Target, a bacterial anti-sigma factor antagonist: MEITQKEEKGIVCITIKGRLDGESSPAAGKVTRSILEAEKRLLLFDLSELEYLSSAGLRVILEAAKEVKLNEGKLVLCGLNKFVKEIFVTSGFDAVIPIADTIETGMALF

Starting antibody Fv: VH: EVKLVESGGGLVQPGGSRKLSCAASGFTFSSYMMAWVRQAPGKGPEWVAFIFVESGRGYYADTVTGRFTISRENAKNTLYLEMSSLRSEDTAMYYCARLLTTSGGVVFFDYWGQGTSVTVSS VL: DVVMTQTPLSLPVSLGDQASISCRSSQSLVNPLGEIPLHWYLQKPGQSPKLLIYKASTRASGVPDRFSGSGSGTDFTLKISRVEAEDLGVYFCSQFLLFTSTFGGGTKLEIK

This is the structural model for those sequences.
Amino acid sequence: MEITQKEEKGIVCITIKGRLDGESSPAAGKVTRSILEAEKRLLLFDLSELEYLSSAGLRVILEAAKEVKLNEGKLVLCGLNKFVKEIFVTSGFDAVIPIADTIETGMALF
Amino acid sequence: EVKLVESGGGLVQPGGSRKLSCAASGFTFSSYMMAWVRQAPGKGPEWVAFIFVESGRGYYADTVTGRFTISRENAKNTLYLEMSSLRSEDTAMYYCARLLTTSGGVVFFDYWGQGTSVTVSS
Amino acid sequence: DVVMTQTPLSLPVSLGDQASISCRSSQSLVNPLGEIPLHWYLQKPGQSPKLLIYKASTRASGVPDRFSGSGSGTDFTLKISRVEAEDLGVYFCSQFLLFTSTFGGGTKLEIK
Repeated sequence: MEITQKEEKGIVCITIKGRLDGESSPAAGKVTRSILEAEKRLLLFDLSELEYLSSAGLRVILEAAKEVKLNEGKLVLCGLNKFVKEIFVTSGFDAVIPIADTIETGMALF
Repeated sequence: EVKLVESGGGLVQPGGSRKLSCAASGFTFSSYMMAWVRQAPGKGPEWVAFIFVESGRGYYADTVTGRFTISRENAKNTLYLEMSSLRSEDTAMYYCARLLTTSGGVVFFDYWGQGTSVTVSS
Repeated sequence: DVVMTQTPLSLPVSLGDQASISCRSSQSLVNPLGEIPLHWYLQKPGQSPKLLIYKASTRASGVPDRFSGSGSGTDFTLKISRVEAEDLGVYFCSQFLLFTSTFGGGTKLEIK
């Protein structure tokens, strides 16, 4: 799993590549806390290179969204492939986190 | 009436392979997530795998990851479980199950088949 | 994984008695929408499990109203107000949180 970040137009864009599972999920959680400790509040998770999402990975994304909201921020997800999107829709998670098709449409939700 | 009929069980040596089938009828098979659940003698059930509707991708318990493959043929109303590198711990009754998802994101096994027995023994 | 612990393992009753079966989870059972993914199944001798209650308290279709489920968090209860012969068998609780499912070890309801 690889996590990269950049900031664009006041939004911290996080790209997650490969697998978000029980082994890799703690690293994603640390990135979110680090961003909030730096007083950044607008986060975009670009999941276009995410190939697999386990229950542990889904929990980390949920916790990130909750933590961002508690800090009066906004978290948006984008680029979900068919498999990852079905996980979010089936779990009802799409009702609590905004999901966009592309990074461009995701940036527009802020 | 929802009906799920498993087949393909039997006696297998350790390290062997087996393919289970589940014939479904009485519902629109292609619209439902499906699962395999196993039950060792005297034990509670253990979820093995389920398969998503739209993507057709499988999701696996840690105990079977890399050894088992769930698949479906919607045109034949049939669910499959391909098992390889079988171990004595895989000895169980294997049930085909239908999943129901509520609007609140709650998932459960609403119908189970009769099961097919797999025994892994030398 | 979420561990599901059932008590008692065996529950001898007389017909007409009230029965109560406990299920405890190793972590709180609530999904992102506030729903409780805790379910109960009955397995009669020689049969596969059948759904009895879903979402902790909702009876499945055709299940008599003498069955009731309750609880939240980590502690859940199945009650049978008046046990009938057709209620005998093994009861399993299960959870299905975030695409993983685990089951309790079962409670056998049997005649004294």

The site is mostly helical. The target's Leu58, Leu62, Phe83, Ile87, Phe93 and Val96 provide nonpolar surface, alongside polar Ser55, Thr90 and Ser91 and charged Arg59, Lys82 and Glu86. Heavy-chain CDR-H2 starts against the target helix bearing Phe83 and Glu86, while light-chain CDR-L1 and CDR-L3 cover the neighboring surface.

Numbering runs sequentially along each chain, and each mutant is compared with its parent, the best design so far. All structures and binding effects are predictions, not measurements, and may be mistaken.

## Light-chain P32D

With P32D, computed binding goes down sharply. The CDR-L1 proline rests against the target's Leu62, and the mutant cannot be placed reliably. A plausible reason is that aspartate brings a charge to a greasy surface with nothing to compensate for lost water.

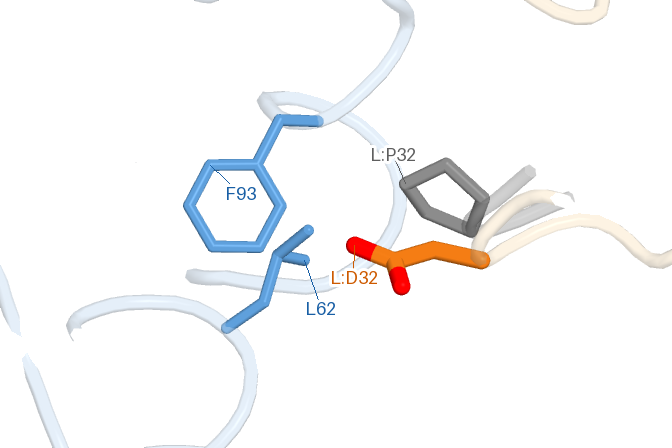
Light-chain P32D overlaid on the parent's pose, with the old side chain gray, the new one orange, and the target's Leu62 and Phe93 blue. Only one of the repeated predictions is pictured each time, with dashes for its possible hydrogen bonds; a bond that most other predictions lack is treated as absent in the text.

## Light-chain L97F

L97F leaves computed binding about the same. The CDR-L3 leucine has no consistent target contact, whereas phenylalanine reaches the target's Phe93. Meanwhile light-chain Pro32 loses the target's Leu62, so one nonpolar contact may simply replace another.

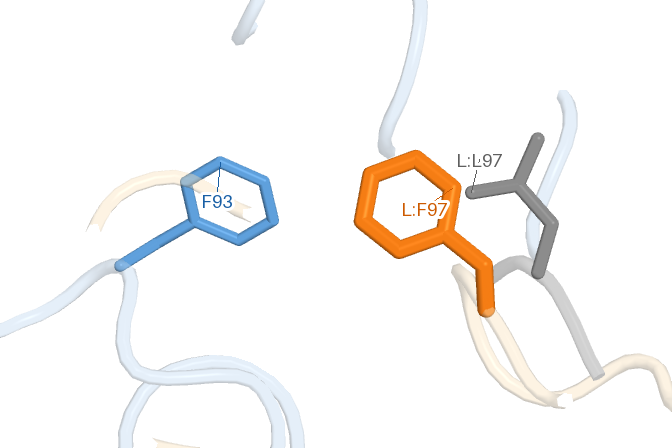
Light-chain L97F with the target's Phe93.

## Light-chain P32L

The P32L mutant is about as likely to bind as the parent, by the model. Leucine trades proline's contact with the target's Leu62 for Phe93 and Val96. This patch seems to accept different hydrocarbon shapes.

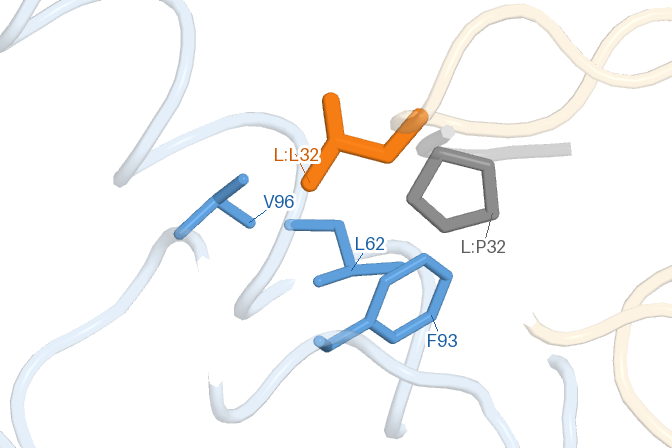
Light-chain P32L with the target's Leu62, Phe93 and Val96.

## Heavy-chain L100F

L100F is computed to be neutral. Neither side chain at this CDR-H3 position consistently reaches the target. Heavy-chain Arg57 gains a hydrogen bond to the backbone of the target's Glu51, without evident benefit.

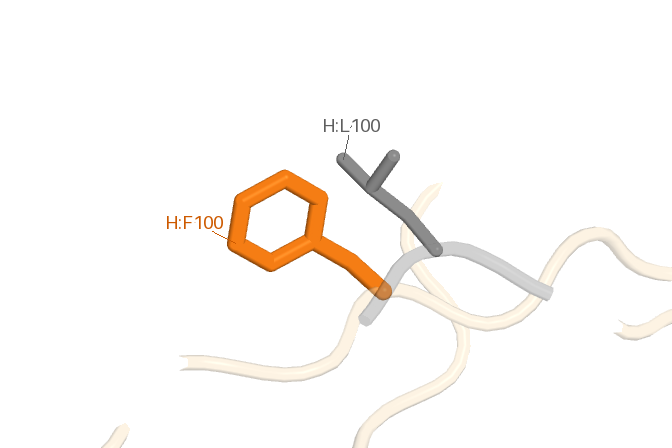
Heavy-chain L100F, with no target residue close enough to draw.

## Heavy-chain S55Y

S55Y is computed to be strongly unfavorable. This CDR-H2 serine sits against the target's Lys82 and Phe83, and hydrogen-bonds to Glu86 through both backbone and hydroxyl. The mutant has no dependable docking. Tyrosine probably cannot fit here, and its hydroxyl would lie too far out to replace serine's.

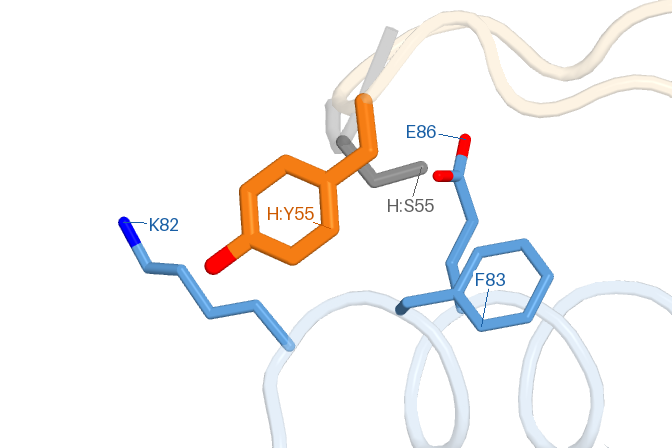
Heavy-chain S55Y with the target's Lys82, Phe83 and Glu86.

## Light-chain L98K

L98K makes the antibody much less likely to bind, by the model. Leucine in CDR-L3 lies against the target's Ser55, Leu58 and Arg59; with lysine, the predicted placement becomes uncertain. Setting a positive charge beside that arginine, while giving up branched nonpolar packing, is the likely problem.

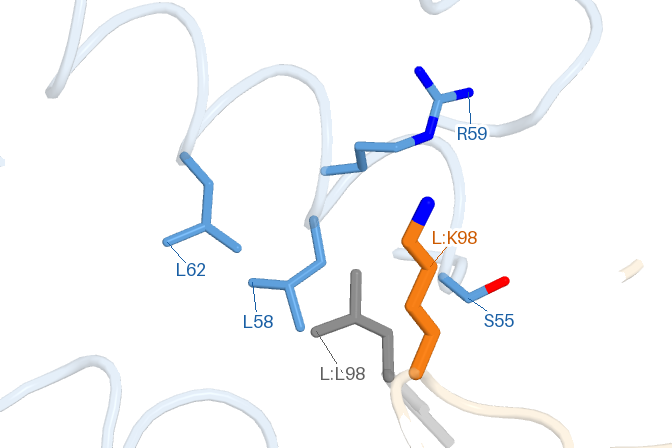
Light-chain L98K overlaid on the parent's pose, with the target's Ser55, Leu58, Arg59 and Leu62.

## Light-chain P32M

Computed binding holds steady with P32M. Flexible methionine keeps proline's contact with the target's Leu62 and adds Phe93 and Val96, while light-chain Thr100 gains a hydrogen bond to the target's Ser55. Taken with aspartate and leucine, this suggests that position 32 needs nonpolar character more than extra reach. The starting design remains the parent.

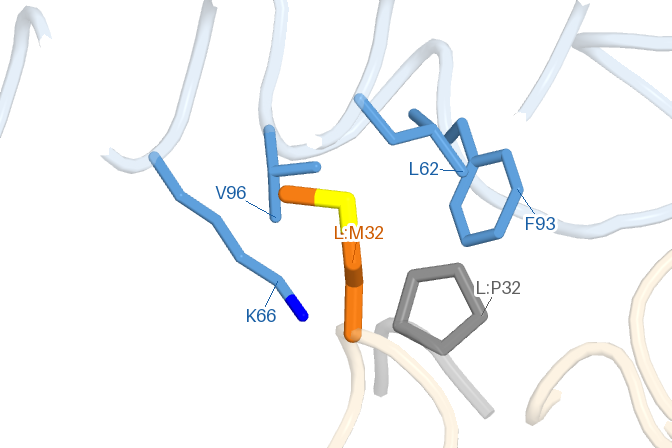
Light-chain P32M with the target's Leu62, Lys66, Phe93 and Val96.

## Heavy-chain V107I

With V107I, computed binding goes up, and the mutation is carried forward. Valine and isoleucine both only graze the target's Thr90, and light-chain Leu98 loses its contact with the target's Leu58. The contacts do not explain the gain, though the extra carbon might help support CDR-H3.

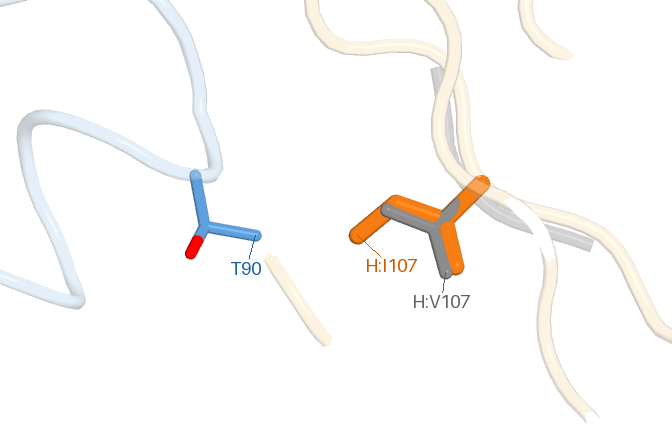
Heavy-chain V107I with the target's Thr90.

## Light-chain T100I

T100I is computed to be favorable and joins V107I in the parent. Threonine in CDR-L3 only brushes the target's Ser55, whereas isoleucine settles against it, and the backbone of light-chain Leu98 gains a hydrogen bond to that serine. Isoleucine keeps threonine's branching but replaces the hydroxyl with a longer hydrocarbon arm, which may seat the loop more snugly.

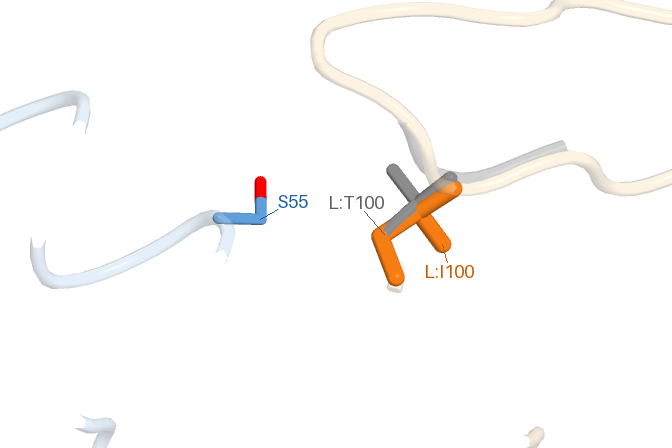
Light-chain T100I with the target's Ser55.

## Heavy-chain L100F on the current parent

In this background, L100F again makes no real difference to computed binding. Neither leucine nor phenylalanine maintains a target contact. Heavy-chain Phe52, which touches the target's Thr90 in this parent, loses that contact at no apparent cost.

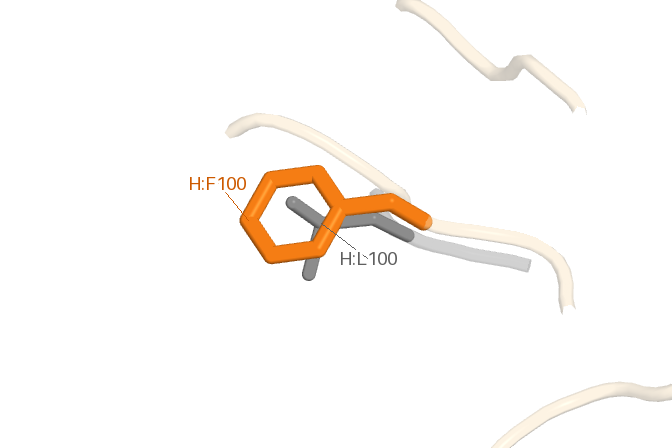
Heavy-chain L100F in the updated parent, with no target residue near enough to show.

## Light-chain P37L

P37L is neither favorable nor unfavorable in the computation. This CDR-L1 position makes no lasting target contact as proline or leucine. Heavy-chain Phe52 again slips off the target's Thr90, suggesting that this contact is dispensable.

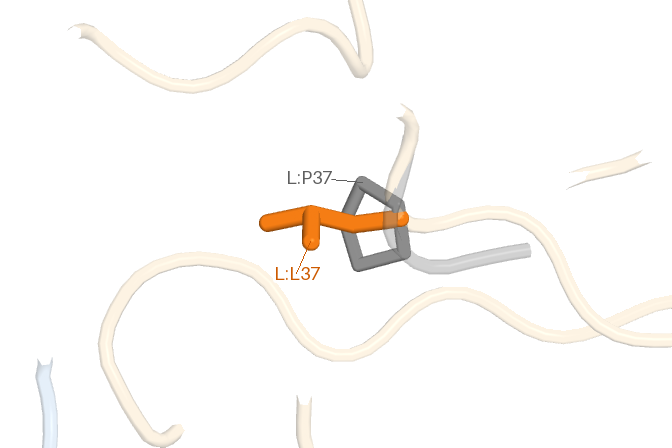
Light-chain P37L, with no target residue within drawing range.

## Heavy-chain F52N

Computed binding goes down steeply with F52N. The CDR-H2 phenylalanine spreads across the target's Phe83, Glu86, Ile87 and Thr90, and the asparagine mutant finds no trustworthy binding position. A small polar amide presumably cannot cover the nonpolar helix face as the ring does.

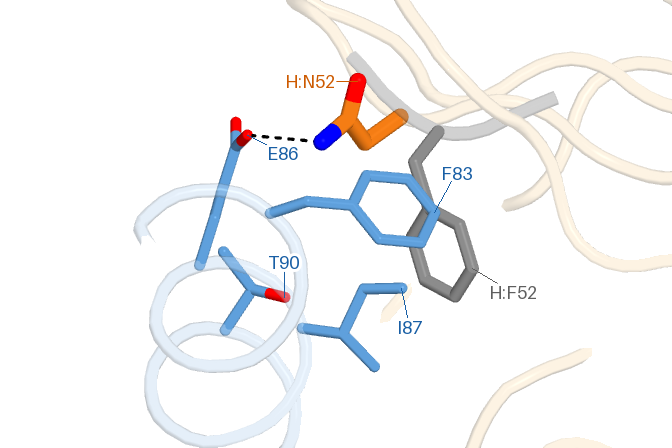
Heavy-chain F52N with the target's Phe83, Glu86, Ile87 and Thr90.

## Heavy-chain Y59I

The Y59I mutant is less likely to bind, by the model. Tyrosine in CDR-H2 touches the target's Tyr52, Leu53, Phe83 and Ile87 and hydrogen-bonds to the Leu53 backbone; isoleucine retains only Phe83. At the target's Lys82, heavy-chain Ser55 gains contact while heavy-chain Glu54 loses a backbone hydrogen bond. Hydrophobicity alone seems insufficient without tyrosine's reach and hydroxyl.

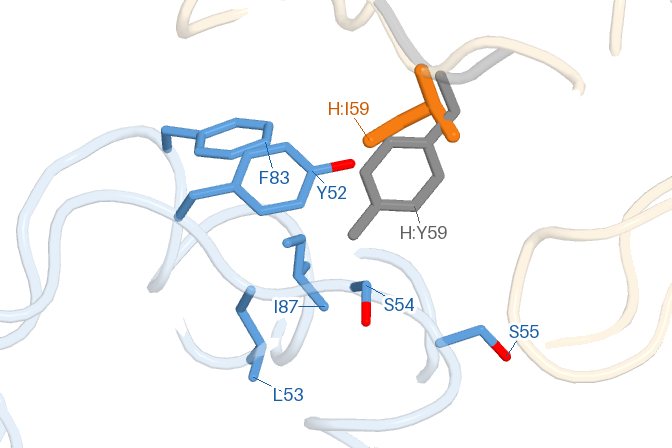
Heavy-chain Y59I with the target's Tyr52, Leu53, Ser54, Ser55, Phe83 and Ile87.

## Heavy-chain T101Y

T101Y is computed to be unfavorable. Threonine in CDR-H3 touches the target's Thr90; tyrosine adds Ser91 and a hydrogen bond to the Gly92 backbone. Heavy-chain Gly105 gains a backbone-to-backbone hydrogen bond with the target's Ser91, and heavy-chain Ser55 meets the target's Lys82, but heavy-chain Phe52 loses the target's Thr90. That loss was harmless before, so the contacts leave the decline unexplained. The ring may be awkward to accommodate.

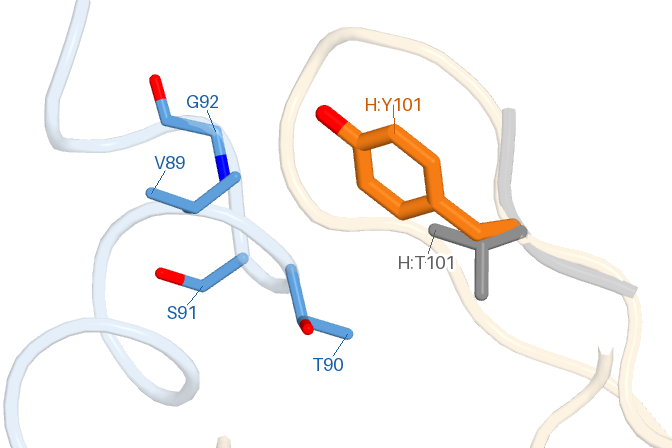
Heavy-chain T101Y with the target's Val89, Thr90, Ser91 and Gly92.

## Heavy-chain V53I

Computed binding is essentially unchanged by V53I. Both residues hydrogen-bond to the target's Glu86 through the CDR-H2 backbone, an interaction that a modestly longer side chain need not disturb.

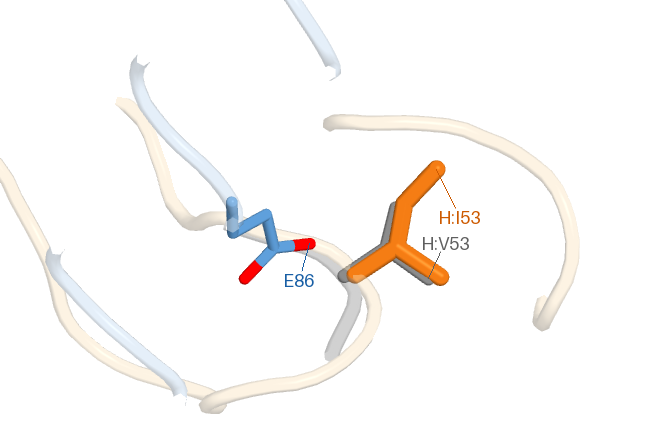
Heavy-chain V53I with the target's Glu86.

## Heavy-chain G105W

The G105W mutant is far less likely to bind, by the model. Glycine in CDR-H3 skims the target's Thr90, Ser91 and Gly92. Tryptophan presses against Ser91 and Gly92 and hydrogen-bonds to the Ser91 backbone, so the added contacts do not account for the drop. The loop may need glycine's small size or backbone freedom.

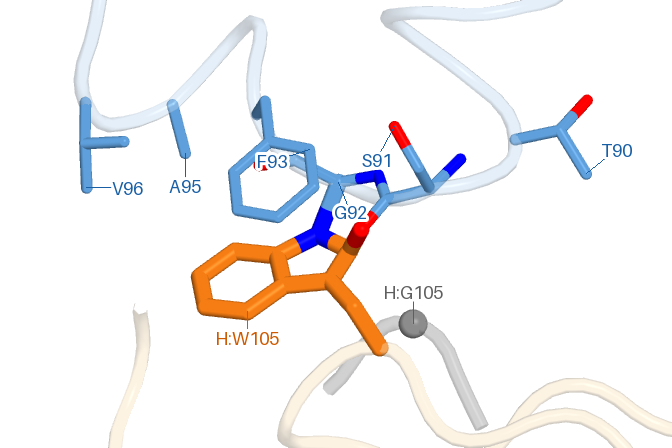
Heavy-chain G105W with the target's Thr90, Ser91, Gly92, Phe93, Ala95 and Val96.

## The resulting design and its site

The best design carries heavy-chain V107I and light-chain T100I: VH: EVKLVESGGGLVQPGGSRKLSCAASGFTFSSYMMAWVRQAPGKGPEWVAFIFVESGRGYYADTVTGRFTISRENAKNTLYLEMSSLRSEDTAMYYCARLLTTSGGVIFFDYWGQGTSVTVSS VL: DVVMTQTPLSLPVSLGDQASISCRSSQSLVNPLGEIPLHWYLQKPGQSPKLLIYKASTRASGVPDRFSGSGSGTDFTLKISRVEAEDLGVYFCSQFLLFISTFGGGTKLEIK

Its computed binding is far above that of the start, although the modelled interface is only moderately certain.

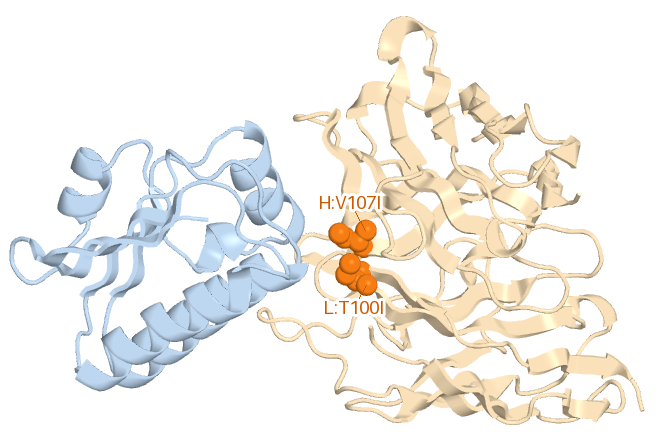
The final complex, with the target pale blue, the antibody pale orange, and side chains that differ from the start as orange spheres.

The predictions favor a CDR-H2 that combines aromatic cover with close polar contacts. Heavy-chain Phe52 and Tyr59 cover the target's Phe83 and Ile87, with the tyrosine also bonding to the target's Leu53 backbone. The backbone of heavy-chain residues 53 to 55, together with the small serine at 55, holds the target's Glu86.

On the light-chain side, they favor nonpolar residues: proline, leucine or methionine at 32, Leu98 beside the target's Arg59 and Phe93, and Ile100 against the target's Ser55. Light-chain Leu33 and Phe99 also contribute nonpolar contacts, though neither was varied. In CDR-H3, they favor compact heavy-chain Thr101 and Gly105 near the target's Thr90 to Gly92, and isoleucine over valine at 107.

The changes to avoid, by the model, are aspartate at light-chain 32, lysine at light-chain 98, smaller replacements for the heavy-chain aromatics at 52 and 59, and large rings at heavy-chain 55, 101 or 105, even when they add contacts.